# Reshaping a nanobody against a Zn-ribbon-containing protein

The target was a Zn-ribbon-containing protein from Rikenellaceae.

Target sequence: MQRTDPQSLSELLQDFFEQRKLRGALIEGRAVEVWAEVVGEYVASFTEDVYIRDGILYLSFSSAAVRSEIHIRKRFFVAKINEAIGAKAVKNIVIR

Starting nanobody, numbered sequentially along the chain: AVQLQASGGGFVQPGGSLRLSCAASGFTSSLKAMGWFRQAPGKEREFVSYIILKGGISYYEDSVKGRFTISRDNSKNTVYLQMNSLRAEDTATYYCAATTRPGPVRRPSDYDYWGQGTQVTVSS

Structure prediction before any mutation:
């Protein structure tokens, strides 16, 4: 009975997950930077929280008018952010 | 009241780097943004950079883009200005400032609290 090397397989799986984890973090960090570029300084300066979790971009605003304007256009901004990133990093926007 | 303490200035050759720090203390929970301004002798105070403290979105004066980076620590009470590729025209007293105002804050009049300043001299 030839023994498989479980340590070699485990090392392969760890490398695979680390590369996916690193790639995912780079895409998520880029989406946050791109938010400010896409919306411009006026809107971005009223953005308080901005972060991504599980492909959802979470936002909060210090202006009710800005909040409402972004809420109406959520699908437009998802598309613009993903276009600027060059990947489907953002599935949806949640405004808190 | 908020007190700001800036540090990290010094003498450096062209092309060199410096890192400025600004620590805020007092009633800091109401602060929305912190920024850096600079003033050379005989000139008006000019905008350098600001950061939205909660989310970290930041803005720069055009001549420093790509060379300067503003950041904040985890507590969001201290901001830093990493200055790379320094030039003679960057020579100035650098002031940190803080504001409770939301929205764009590029003018000195947008800021309510000011530090004493730290000298940066870029000379061969």

Nothing here was measured experimentally; all structures and binding effects are computational predictions.

## The CDR2 and CDR3 loops

The first variant combined Tyr50Asn and Gly55Trp, and was predicted to hurt binding badly. In the starting nanobody, Tyr50 lay against the target's Glu41 and hydrogen-bonded to it, while Gly55 made a backbone hydrogen bond with target Glu48. The variant could not be placed reliably, so neither mutation could be singled out.

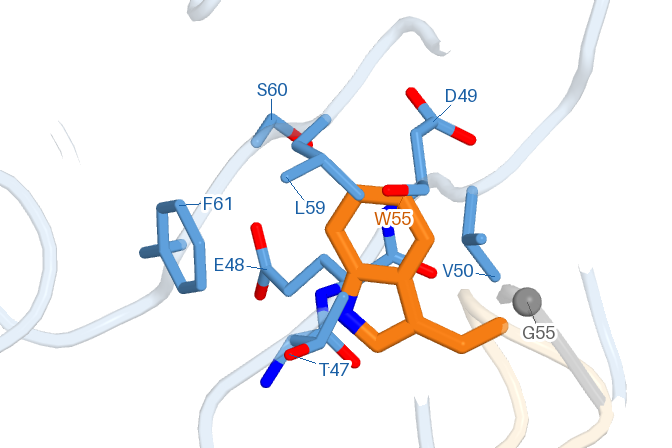
Gly55Trp overlaid on the earlier pose near target Glu48 and Val50, with the old residue gray, the new one orange and the target blue. Each close-up shows one of several predicted models, with close polar atoms joined by dashes; the text goes by what most predictions agree on, which may be fewer bonds.

Judged against the parent (the best design so far), Lys54Asn, Gly103Leu and Pro104His gave much weaker predicted binding. The parent's Lys54 touched target Glu48 and Asp49, Gly103 bonded to the backbone of target Ser45, and Pro104 nestled among target Glu41, Tyr42, Ser45 and Phe46. No dependable pose emerged, perhaps because replacing both glycine and proline reshaped CDR3.

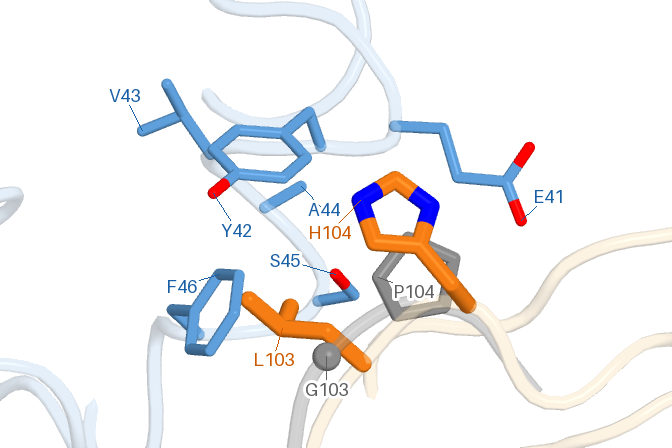
Pro104His and Gly103Leu overlaid on the earlier pose beside target Tyr42, Ser45 and Phe46.

Under Ile52Val, Pro102Thr and Arg106Tyr, computed affinity fell sharply. Ile52 had rested on the target's Ser45 and Pro102 on its Phe46, while Arg106 formed a salt bridge with its Glu41. Tyrosine cannot supply that positive charge, though with the new pose uncertain, this was only one possible cause.

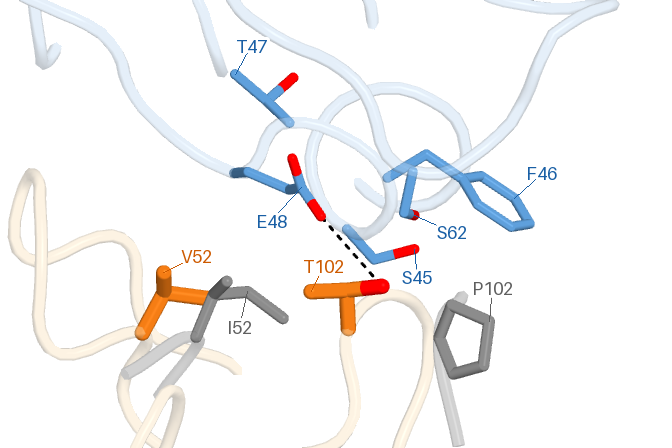
Pro102Thr and Ile52Val near target Ser45, Phe46 and Ser62.

Gly55Tyr alone was predicted to make a better binder, and it became the parent. Where glycine had offered only a backbone bond, tyrosine packed against target Val32 and Val50 and hydrogen-bonded to the backbone of target Glu48 and Val50. Nearby, the nanobody's Lys54 traded packing on Glu48 for a bond to its backbone, and Ile57 lost contact with target Ala44 and Thr47. Covering the hydrophobic valines plausibly outweighed those losses.

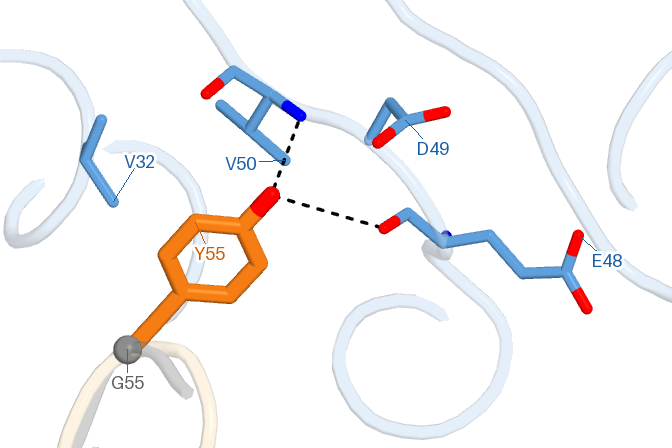
Gly55Tyr beside target Val32, Glu48 and Val50, with the old binder overlaid on the new pose.

Combining Lys32Arg, Tyr55Glu and Gly103Thr seemed to hurt modelled binding severely. The nanobody's Lys32 had only grazed target Glu48, but Tyr55 covered the target's valines and Gly103 held the backbone bond to its Ser45. There was no trustworthy pose to inspect, although a charged glutamate would probably suit those valines poorly.

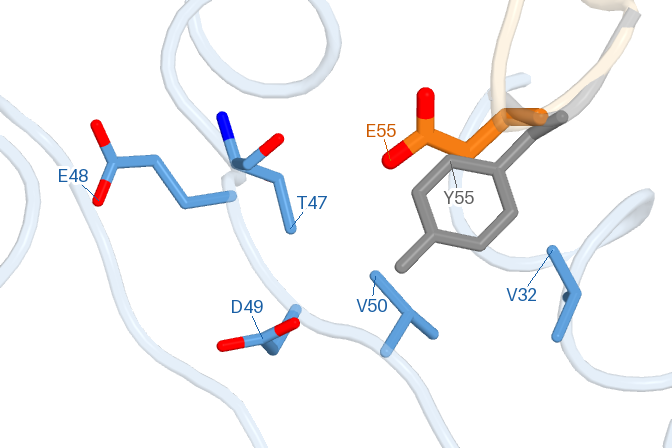
Tyr55Glu overlaid on the earlier pose near target Val32, Glu48 and Val50.

## Along the target's Glu41 helix

Compared with the parent, Tyr59Asn greatly diminished predicted binding. Tyr59 had leaned on target Glu41, and this single substitution left the nanobody without a convincing placement. A small amide probably could not replace the broad surface of the aromatic ring.

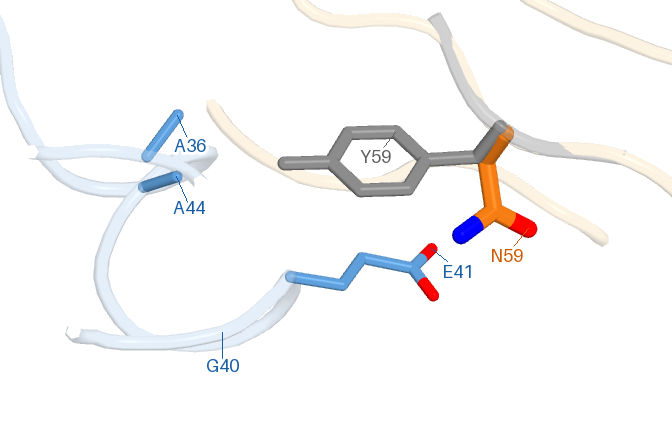
Tyr59Asn overlaid on the earlier pose near target Gly40, Glu41 and Ala44.

With Tyr59His, Pro102Trp and Gly103Asn, expected affinity dropped steeply. In the parent, Tyr59 met target Glu41, Pro102 touched target Phe46 and Ser62, and Gly103 bonded to target Ser45. The new arrangement was too uncertain to show which disturbance mattered.

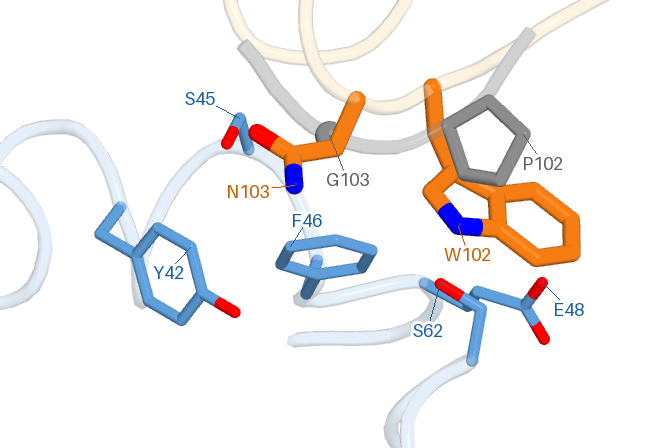
Pro102Trp and Gly103Asn overlaid on the earlier pose beside target Ser45, Phe46 and Ser62.

## The patch around target Val32

Tyr55Phe with Gly103Leu probably made a far worse binder, according to the prediction. Phenylalanine kept the ring that had covered the target's valines but lacked a hydroxyl for hydrogen bonding, while leucine added bulk where Gly103 had bonded to target Ser45. No reliable pose was found, and the two effects could not be separated.

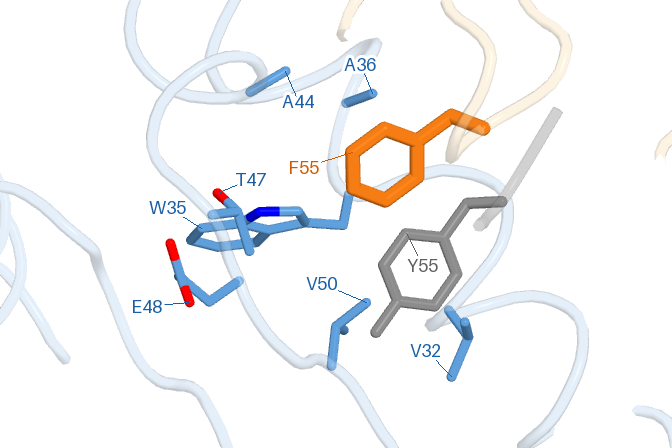
Tyr55Phe among target Val32, Trp35, Glu48 and Val50.

Together, Tyr55Thr, Ile57Leu and Pro102Lys were predicted to help binding, and all three were carried forward. Thr55 only brushed target Val32, Thr47 and Glu48, whereas Leu57 reached Val32 while keeping the contact with target Ala36. Lys102 touched target Phe46 and Ser62, as proline had.

Elsewhere, the nanobody's Lys54 regained packing on target Glu48 but lost its hydrogen bond there and a salt bridge to target Asp49. Pro104 gained contact with target Ser45, while Gly103 lost its bond to it. These mixed changes did not clearly explain the improvement.

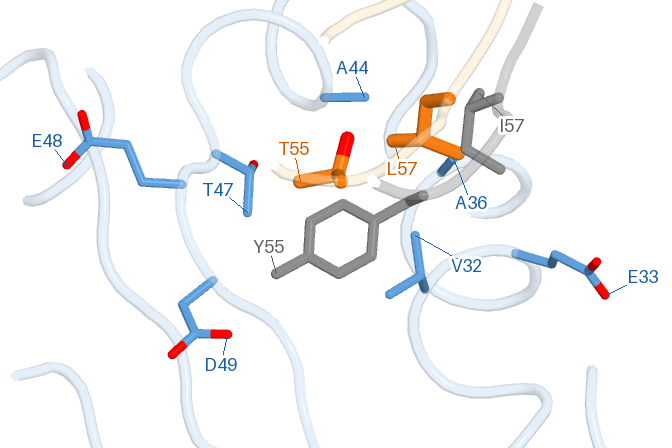
Tyr55Thr and Ile57Leu near target Val32, Ala36, Thr47 and Glu48.

Judged against this new parent, Thr55Leu and Leu57Ile improved predicted binding, and both were kept. Leu55 settled against target Val32, Thr47 and Glu48, which threonine had scarcely reached, and the restored Ile57 still met target Val32 and Ala36. The hydrogen bonds from Lys54 and Gly103 to the target's backbone also returned. Leucine may have filled the patch better, though neither mutation was tested alone.

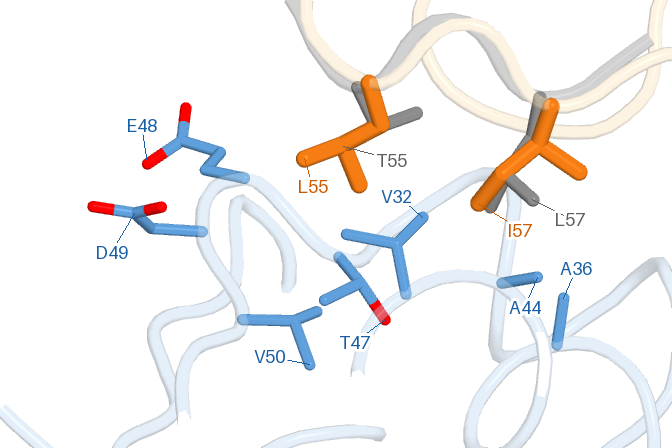
Thr55Leu and Leu57Ile beside target Val32, Ala36, Thr47 and Glu48.

## Around target Glu41

Under Tyr59Lys, predicted affinity went down sharply. Lysine still lay against target Glu41, and the nanobody's Tyr50 even gained a hydrogen bond to target Ser45, so the contacts did not account for the loss. One reading is that a flat ring mattered more here than a positive charge beside the glutamate.

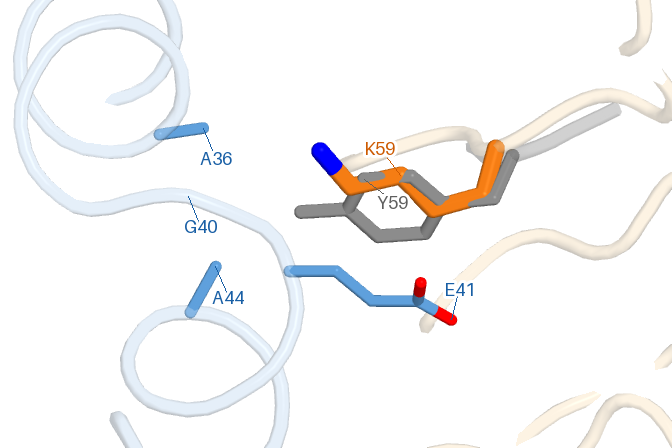
Tyr59Lys near target Ala36, Gly40, Glu41 and Ala44.

The variant carrying Tyr59Thr, Lys102Gly and Pro104Leu was modelled as a much poorer binder. It removed the ring beside target Glu41, the side chain touching target Phe46 and Ser62, and the proline seated on target Tyr42, Ser45 and Phe46. CDR3 may have become floppier, but there was no credible pose to examine.

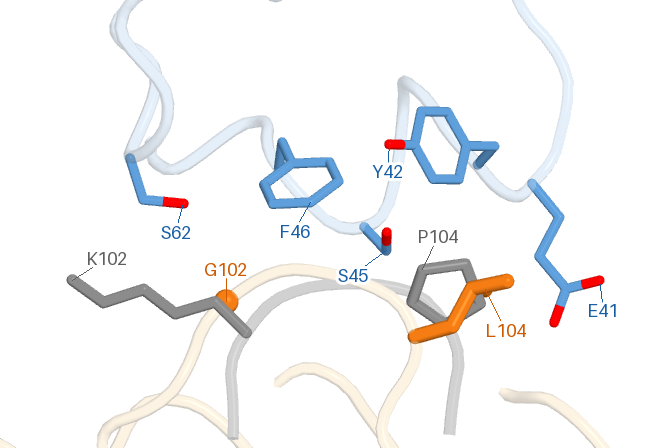
Pro104Leu and Lys102Gly beside target Tyr42, Ser45, Phe46 and Ser62.

Pairing Tyr59Phe with Gly103Leu appeared to do serious harm to computed binding. Phe59 stayed against target Glu41, and Leu103 touched target Ser45 without glycine's backbone bond. Three other nanobody residues lost packing on the target: Tyr50 on Glu41, Ile52 on Ser45 and Lys102 on Phe46. Leucine may have pushed the surfaces apart, although the missing tyrosine hydroxyl could also have contributed.

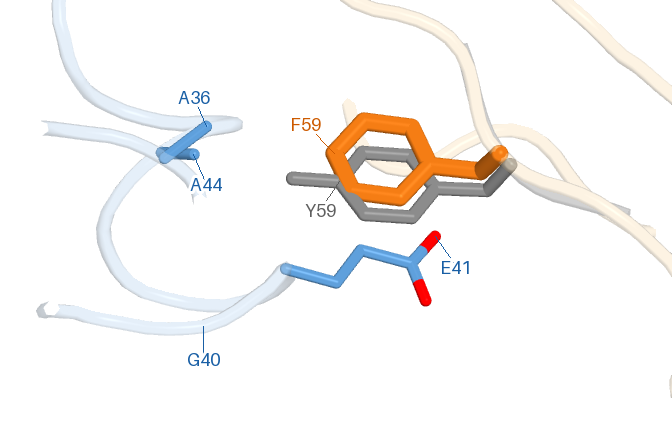
Tyr59Phe near target Gly40, Glu41 and Ala44.

Relative to the parent, Arg106Thr conferred far weaker predicted binding. Arginine had formed a salt bridge with target Glu41, which the short, neutral threonine hardly reached. As the only mutation, it suggested that this position needed length and positive charge.

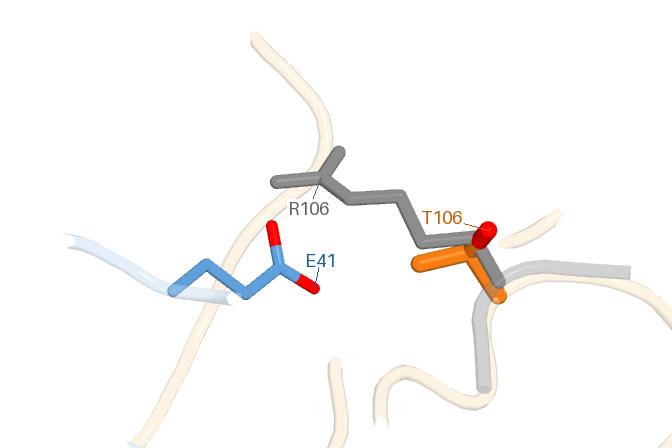
Arg106Thr and target Glu41.

## Target Ser45, Phe46 and their neighbours

With Lys102Asn and Gly103His, modelled affinity went down. Asn102 kept the contact with target Phe46, lost the one with target Ser62 and made a backbone hydrogen bond to target Ser45. His103 rested on Phe46 instead of bonding to Ser45 as glycine had. The replacement contacts apparently did not make up for the originals.

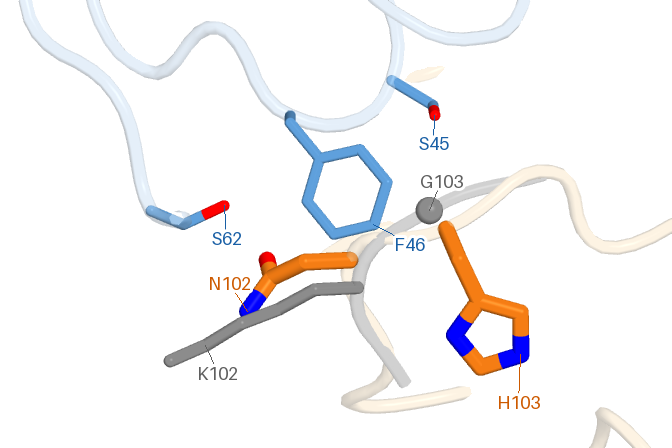
Lys102Asn and Gly103His beside target Ser45, Phe46 and Ser62.

Ile57Arg, Lys102Pro and Pro104Ile were predicted to yield a far worse binder. Arg57 kept touching target Ala36 and gained a salt bridge with target Glu37, but left target Val32. Pro102 retained lysine's contacts. Ile104 touched target Glu41 and Tyr42 and made a backbone bond to target Ser45, giving up proline's packing on Ser45 and Phe46. The nanobody's Lys54 also lost its bond to target Glu48. The new polar contacts seemed a poor trade for what was lost.

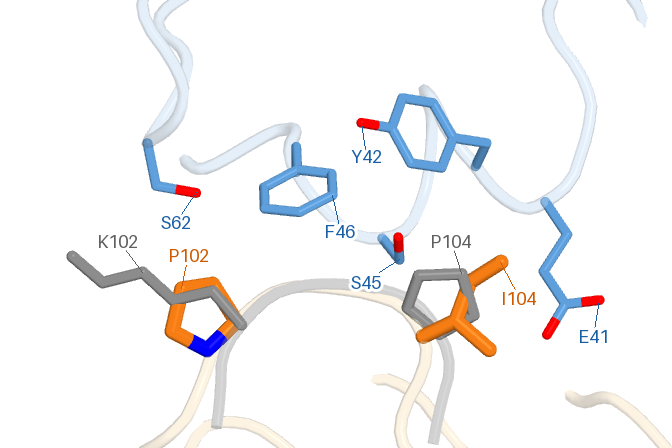
Pro104Ile and Lys102Pro near target Glu41, Tyr42, Ser45 and Phe46.

Leu55Ile with Tyr59Asp looked very damaging to predicted binding. Leu55 had fitted against target Val32, Thr47 and Glu48, and Tyr59 against target Glu41, but the variant had no well-defined pose. Aspartate may have repelled the glutamate, and isoleucine's different branching may have fitted less well.

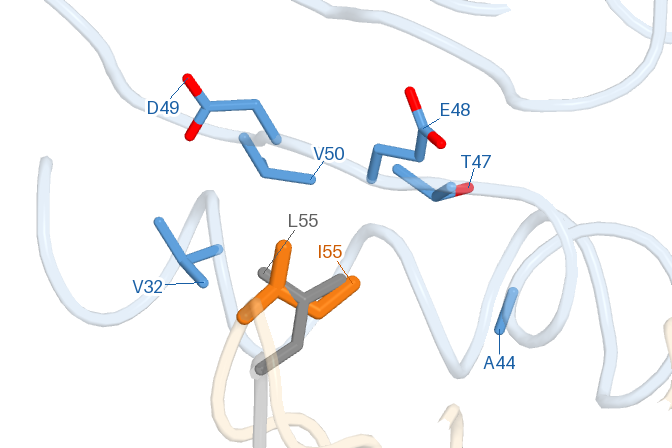
Leu55Ile among target Val32, Thr47, Glu48 and Val50.

## The interface as a whole

The best design was the one produced by Thr55Leu and Leu57Ile. It differed from the start only by Gly55Leu and Pro102Lys, yet was predicted to bind far better, with a confidently modelled interface.

Final nanobody: AVQLQASGGGFVQPGGSLRLSCAASGFTSSLKAMGWFRQAPGKEREFVSYIILKLGISYYEDSVKGRFTISRDNSKNTVYLQMNSLRAEDTATYYCAATTRKGPVRRPSDYDYWGQGTQVTVSS

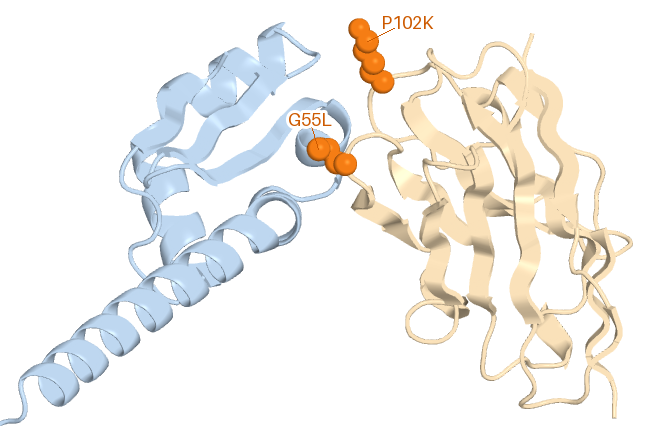
The final complex, with the target pale blue, the nanobody pale orange and the side chains from Gly55Leu and Pro102Lys as orange spheres.

The predictions favored a binder that covered the target's Val32 and Ala36 with hydrophobic side chains, best seen with Leu55 and Ile57, while Lys54 bonded to the backbone of target Glu48. Around target Glu41, they favored the tyrosines at binder positions 50 and 59 and the long, positive Arg106. Single mutations argued most directly against asparagine or lysine at 59 and threonine at 106.

Along target Tyr42, Ser45 and Phe46, the preferred binder kept Ile52, Gly103 and Pro104, with lysine or proline at 102. Every variant that replaced Gly103 or Pro104 fared worse, though always alongside other mutations. On these predictions, the changes to avoid are adding bulk at that CDR3 turn, removing the rings or the arginine beside target Glu41, and putting charges at binder positions 55 and 57.